The binder covers an exposed strand of the target, the loops at either end of it and the neighbouring helices, a surface that combines free backbone groups, nonpolar patches and a cluster of arginines. The target is an M48 family metallopeptidase from Sulfolobaceae, and the binder is a 73-residue minibinder with three helices and a short strand. All structures and binding effects described here are computed, not measured.

Target sequence: MPTLDTPHSILNEVIRDVLKRWGKSTRAEVQLMPFNPSILGFVRAGQETIYVNTVPLSGVNHDNLGQYLYVVILHEYLHLLGVADEREVRRMTLEIVDEKFGESSFAHNLSLNLADPRDVMLMNSWKNGRPHTYM

Starting binder: SEEKREILEELYEEYEDLMSELSGDPAFREYLKKNEVPYVTINLGAPLSDSDLDELIDMFKAILEKIKEFMAQ

In silico complex, binder last:
Amino acid sequence: MPTLDTPHSILNEVIRDVLKRWGKSTRAEVQLMPFNPSILGFVRAGQETIYVNTVPLSGVNHDNLGQYLYVVILHEYLHLLGVADEREVRRMTLEIVDEKFGESSFAHNLSLNLADPRDVMLMNSWKNGRPHTYM
Amino acid sequence: SEEKREILEELYEEYEDLMSELSGDPAFREYLKKNEVPYVTINLGAPLSDSDLDELIDMFKAILEKIKEFMAQ
Repeated sequence: MPTLDTPHSILNEVIRDVLKRWGKSTRAEVQLMPFNPSILGFVRAGQETIYVNTVPLSGVNHDNLGQYLYVVILHEYLHLLGVADEREVRRMTLEIVDEKFGESSFAHNLSLNLADPRDVMLMNSWKNGRPHTYM
Repeated sequence: SEEKREILEELYEEYEDLMSELSGDPAFREYLKKNEVPYVTINLGAPLSDSDLDELIDMFKAILEKIKEFMAQ
């Protein structure tokens, strides 16, 4: 098993895991480049390149780098496979992540933040309304 | 600002709703490919500057415009 957290190595893992679970694959490539800090990654429909944003990536703790890349690359790869529904992609992402890394993992928590940004915002708003908020 | 965040959240929810509603239509999926419409992964949990919010708002408005053009055909 490789110990490198390179984007290409992780893309190969994602392709293998998706093929094993859903029996589908497509040609894909990965590039790193900077763009708007809130965007973790993107693909364009009909293209093959997954773009991973170096800006938020640079803030990821070294120990979590592999799981971070896995989640972002997996999310975009599912779009390349033709899954247009964002809610379905997030559900599929969480499913694989929990099997691979466990429900207490960094990847799980990251996938939750991508699963429903509105629910995360509502949870934070409720917590921030307490007189003794931990934040 | 909080107002810009609320605008962005509403735009993103509309985007998600339309992508989900239209995802089963092969003509829609072909339209997305033909127009190279981006699928964008966002984390709204971190603080965003007003200029970051403006950029995202403009981007999702443009994406939504393309989706609505499909629906008007």

Each variant is made from the template, meaning the best design so far, and is compared with it. Mutations are always in the binder.

## Y39H

Y39, in the binder's strand, pairs its backbone with target V43 and rests against target V43, A45, H79 and A84. In the complex, Y39H is predicted to be an affinity-neutral change, and it is not kept. Histidine preserves the pairing, loses target A45 and adds a hydrogen bond to target H79, which may offset the smaller ring.

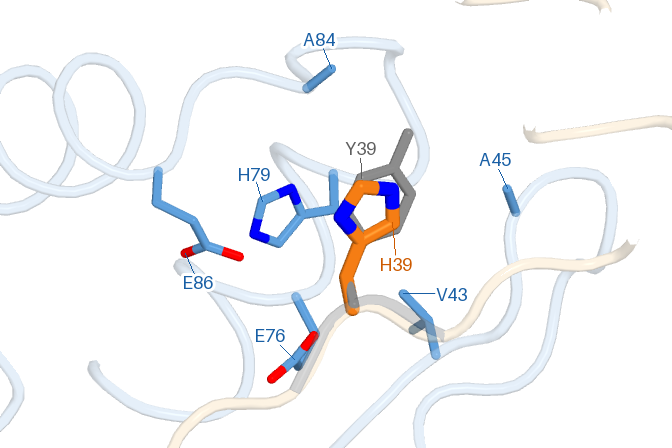
Y39H, with the old side chain in gray, the new one in orange and target residues, including V43, A45, H79 and A84, in blue. In every panel, a dashed line is a polar contact in that particular model; the discussion ignores those that don't recur across predictions.

## Y39F

This mutation removes the hydroxyl from the same tyrosine, which lies among target V43, A45, H79 and A84. Relative to the template, Y39F is predicted to bind better, and it becomes the new template. The ring keeps the same partners, so the contacts offer no direct explanation. Possibly the hydroxyl costs more to bury than it returns.

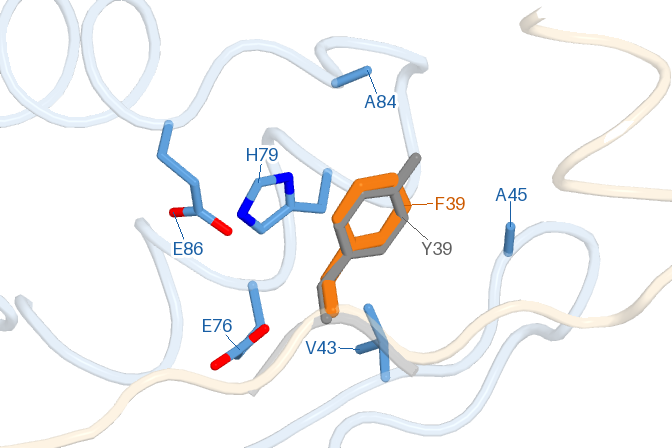
Y39F among target V43, A45, H79 and A84.

## S23G and E36Q

Binder S23, in helix 1, touches target D85, while loop residue E36 hydrogen-bonds to target Q47. The variant is expected to bind about as tightly as the template, which stays. G23 only grazes target A84, and Q36 lies against target R44 instead of Q47. Either the original contacts matter little or the changes cancel.

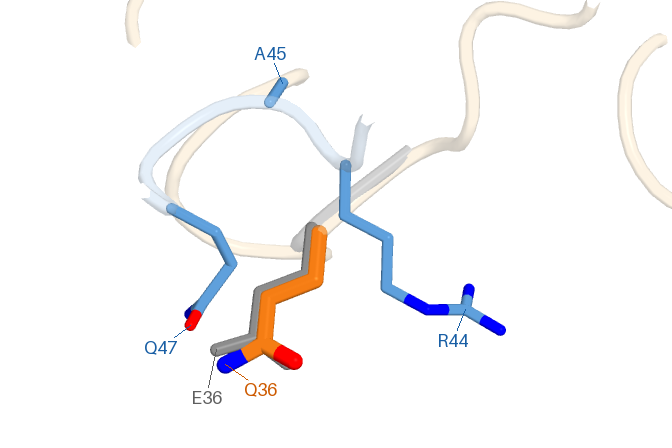
E36Q beside target R44, A45 and Q47.

## E16H and N43Y

Binder E16, in helix 1, touches target E86 and forms salt bridges with target R87 and R90. Binder N43, just past the strand, pairs its backbone with target S38 and touches target L122. For predicted binding, the pair is detrimental. H16 loses both salt bridges, and Y43 keeps the pairing but turns toward target L40 and N113. The lost charge is a plausible cause, though it is not isolated.

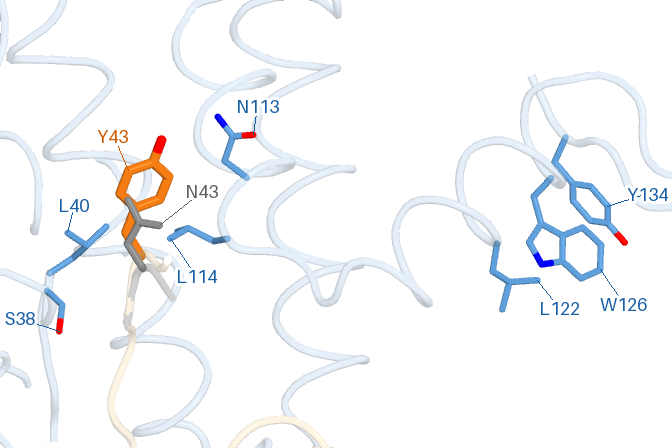
N43Y with target S38, L40, N113 and L122.

## K33T

K33, in the binder's helix 2, lies across target A45 and G46. K33T yields a looser binder in the prediction. Threonine reaches only G46. Since the lysine forms no salt bridge with the target, its value probably lies in the long aliphatic stem that covers this loop.

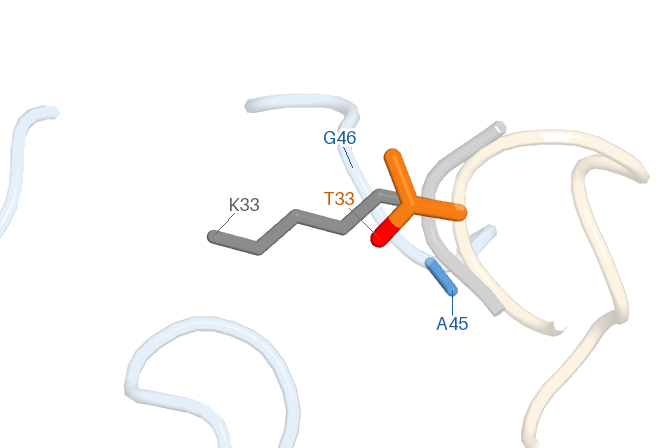
K33T next to target A45 and G46.

## K33G and N43L

Binder K33 covers target A45 and G46, and binder N43 meets target S38 and L122. With both mutations, the modelled complex appears less stable than the template's. Glycine hardly reaches the loop, while leucine keeps the backbone bond and shifts to target L40 and N113. This fits a need for length at position 33, although N43L may contribute.

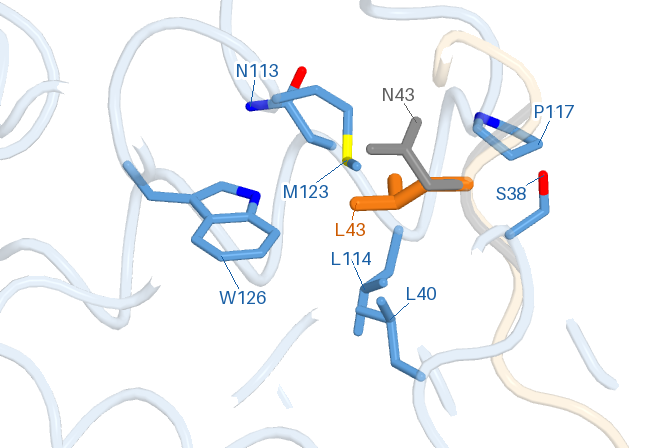
N43L with target S38, L40 and N113.

## F39N

The ring of binder F39 sits among target V43, A45, H79 and A84. F39N is computed to be a strongly affinity-reducing change. The backbone pairing survives, but the side chain rests only on target H79. A small polar amide apparently leaves the nonpolar part of this pocket unfilled.

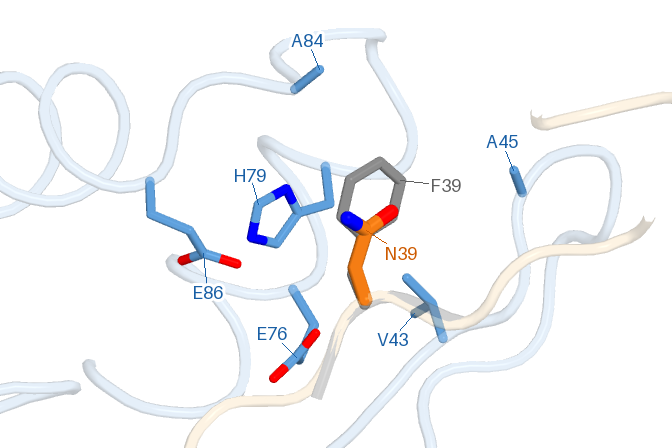
F39N among target V43, A45, H79 and A84.

## I42E

I42, in the binder's strand, leans on target I39. Relative to the template, I42E is expected to bind worse. Glutamate makes only glancing contact with target S38, I39, L40 and L114. A carboxylate prefers water and is probably a poor partner for the target's isoleucine.

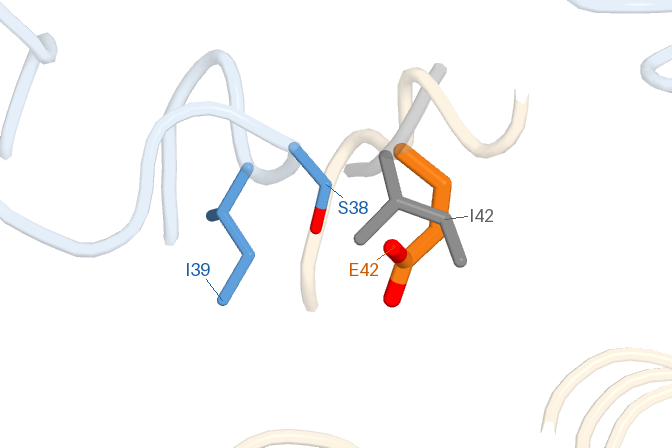
I42E beside target S38 and I39.

## F39I and I42Y

Binder F39 fills the pocket by target V43, and binder I42 contacts target I39. The variant is predicted to bind far less tightly than the template. The new isoleucine keeps its backbone pairing but packs only against target H79, the tyrosine moves to target S38, and binder Y15 loses target E86. The resemblance to F39N suggests that the pocket needs a ring, though the two mutations are not separated.

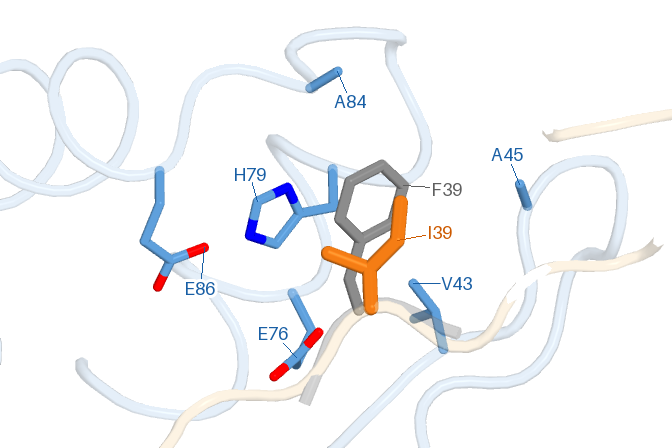
F39I among target V43, A45, H79 and A84.

## E9R and E13N

Binder E9 and E13, in helix 1, both form salt bridges with target R118. As far as predicted binding goes, the pair is neutral, and the template stays. R9 just brushes target P117, and N13 has no lasting contact. These salt bridges seem dispensable, perhaps because water competes for them.

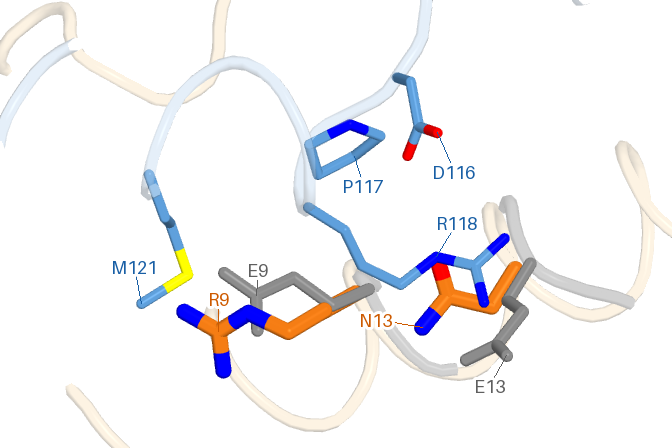
E9R and E13N near target D116, P117 and R118.

## S20G and D52Q

Binder S20, in helix 1, hydrogen-bonds to target D85, while D52, in helix 3, scarcely reaches target N36 and P37. Together the mutations yield a tighter predicted binder, which becomes the template. G20 gives up the hydrogen bond, but Q52 rests on target P37 and makes a backbone hydrogen bond with target N36. Binder L48 also gains target P37, and binder N43 adds a bond to target S38. Better coverage of this loop is the likely reason, though neither mutation is tested alone.

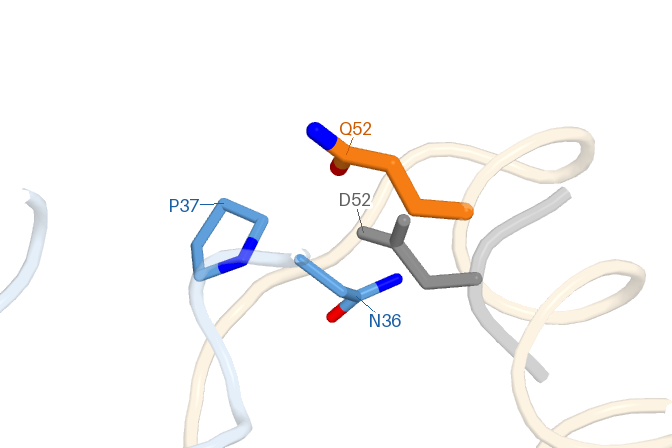
D52Q beside target N36 and P37.

## E36G

Binder E36 lies against target Q47 and hydrogen-bonds to it. Carrying E36G, the modelled complex appears less stable. Only a backbone hydrogen bond with target R44 is seen at this position. The earlier E36Q variant also loses the Q47 bond without a net penalty, so missing side-chain packing or a floppier loop is the likelier cause.

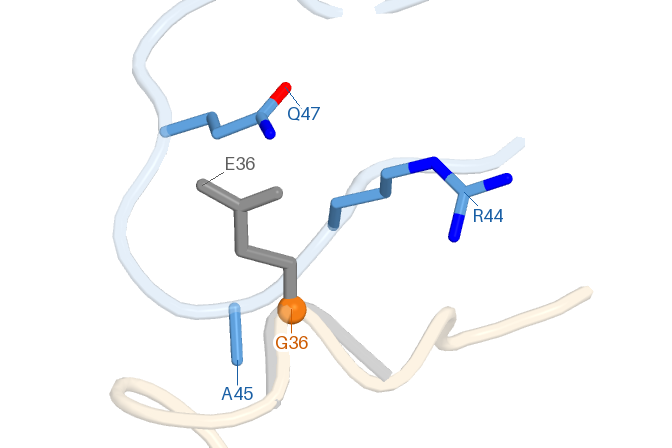
E36G with target R44, A45 and Q47.

## E36D and L44V

In the loops flanking the binder's strand, E36 contacts target Q47 and L44 touches target P117. The double mutation is predicted to reduce affinity sharply. Yet D36 keeps Q47 and adds target R44, while V44 keeps P117 and gains a backbone bond to it. The contacts do not explain the loss.

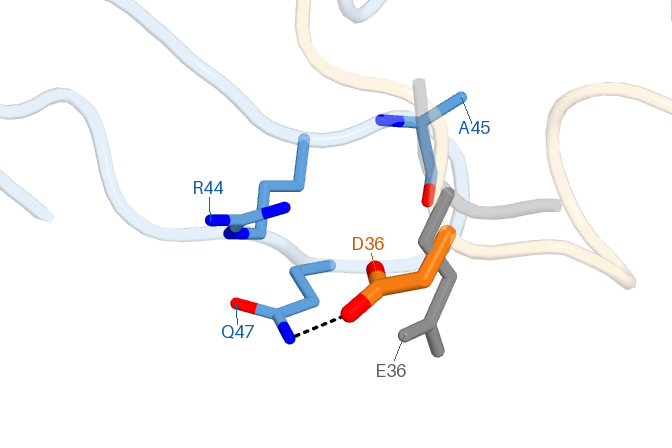
E36D with target R44, A45 and Q47.

## L32W

Binder L32, in helix 2, is at the edge of contact with target A45 and A84. Relative to the template, L32W is predicted to bind worse. Tryptophan does reach A45, but binder Y12 loses target P117, V40 loses target F42, and T41 loses its hydrogen bond to target H75. The bulky ring may nudge the binder out of place.

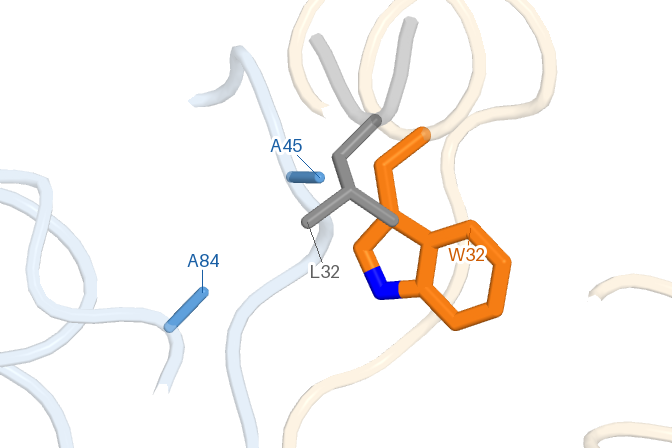
L32W next to target A45 and A84.

## T41F

Binder T41 pairs its backbone with target L40 and G41, touches target L40, H75 and L114, and hydrogen-bonds to target H75 and E76. The T41F variant is computed to bind about as tightly as the template and is not kept. The ring extends to target V71 and V72, and a backbone bond to E76 replaces the side-chain hydrogen bonds. Added packing seems to balance the lost polar contacts.

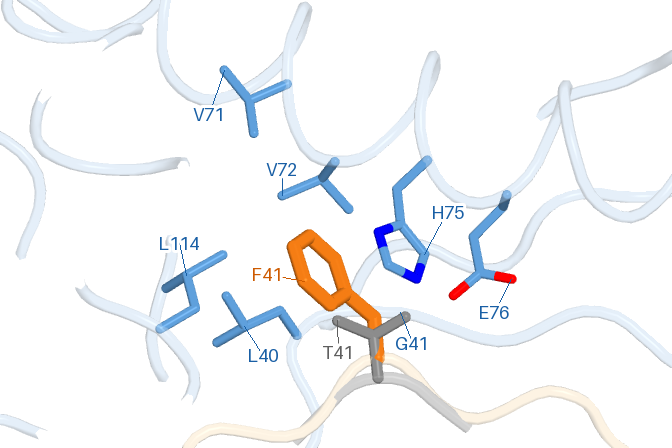
T41F among target L40, V71, V72, H75, E76 and L114.

## S23R and V37Q

Binder S23 touches target D85, and V37, in the loop before the binder's strand, pairs its backbone with target A45. For predicted binding, the pair is strongly detrimental. Both contacts persist, and binder T41 loses its hydrogen bond to target H75, which hardly accounts for so large a drop. Valine may instead help support the binder's own fold.

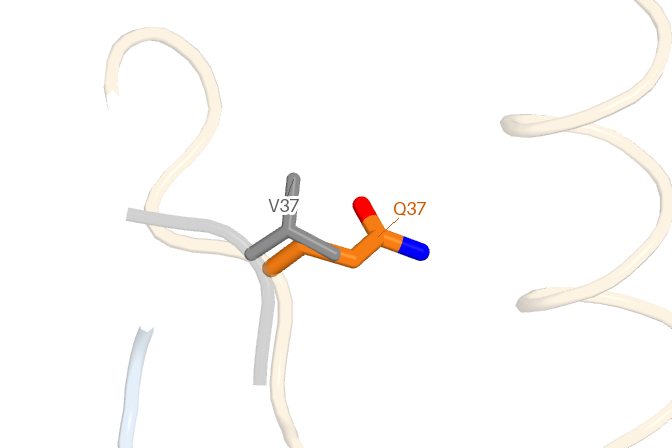
V37Q, with no target residue close enough to be drawn.

## T41N and I42H

Binder T41 hydrogen-bonds to target H75 and E76 and touches target L40, H75 and L114, while I42 rests on target S38 and I39. These mutations yield a looser binder in the model. N41 keeps the backbone pairing but loses both side-chain bonds and L114. H42 trades its packing for a hydrogen bond to target S38. Either change could be responsible, and the second echoes I42E.

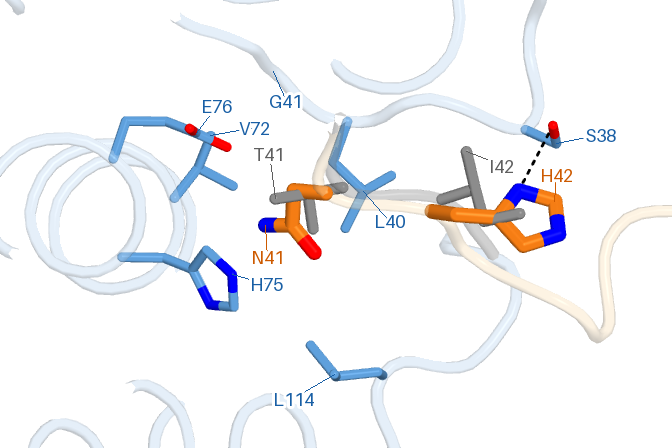
T41N and I42H with target S38, L40, H75, E76 and L114.

## E16D and Q52T

Binder E16 bridges to target R87 and R90 and touches target E86, while binder Q52 holds target N36 and P37. With both mutations, the predicted complex appears far less stable. D16 keeps the salt bridges and adds one to target R118, but leaves E86. T52 nearly loses contact, binder T41 leaves target H75, and binder N43 drops its extra bond to target S38. Shorter reach at either site may be to blame.

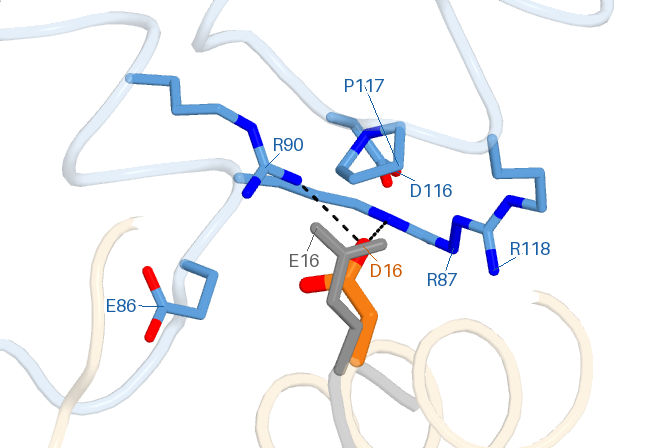
E16D near target E86, R87, R90, D116 and R118.

## What the target favors

The best design carries S20G, Y39F and D52Q. It is predicted to bind far better than the starting binder, and its interface is modelled with confidence.

Final binder: SEEKREILEELYEEYEDLMGELSGDPAFREYLKKNEVPFVTINLGAPLSDSQLDELIDMFKAILEKIKEFMAQ

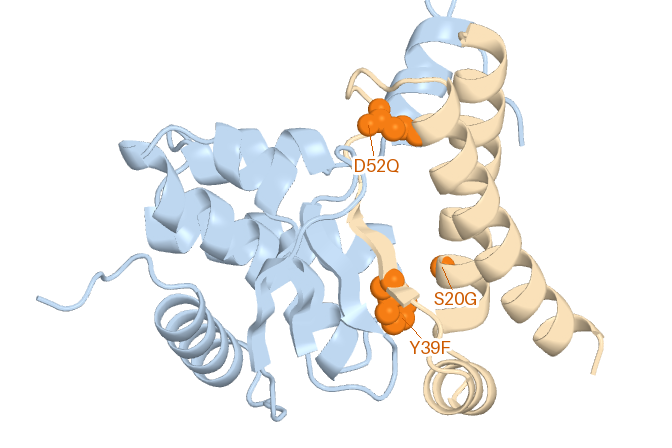
The final complex, with the target in pale blue, the binder in pale orange and the side chains that differ from the start as orange spheres.

The predictions favor a binder whose residues 37 to 43 pair through the backbone with the target from S38 to A45. Binder position 39 wants an aromatic ring against target V43, A45, H79 and A84, and phenylalanine is the best of those tried. Position 42 favors a nonpolar side chain such as isoleucine against target I39, while position 41 accepts either a hydrogen-bonding threonine or a space-filling phenylalanine.

Around the strand, the predictions favor side chains with reach: lysine at 33 over target A45 and G46, and glutamate or perhaps glutamine at 36. Paired mutations also point, less firmly, to glutamate at 16 facing target R87 and R90, and to glutamine at 52 on target N36 and P37, together with glycine at 20. The salt bridges to target R118 appear optional.

The changes to avoid are losing the ring at binder position 39, placing an acid at 42, shortening 33, putting glycine at 36 and adding tryptophan's bulk at 32. Binder V37 and L44 are safest left alone, since each is altered in a double variant with a large predicted loss that the contacts do not explain.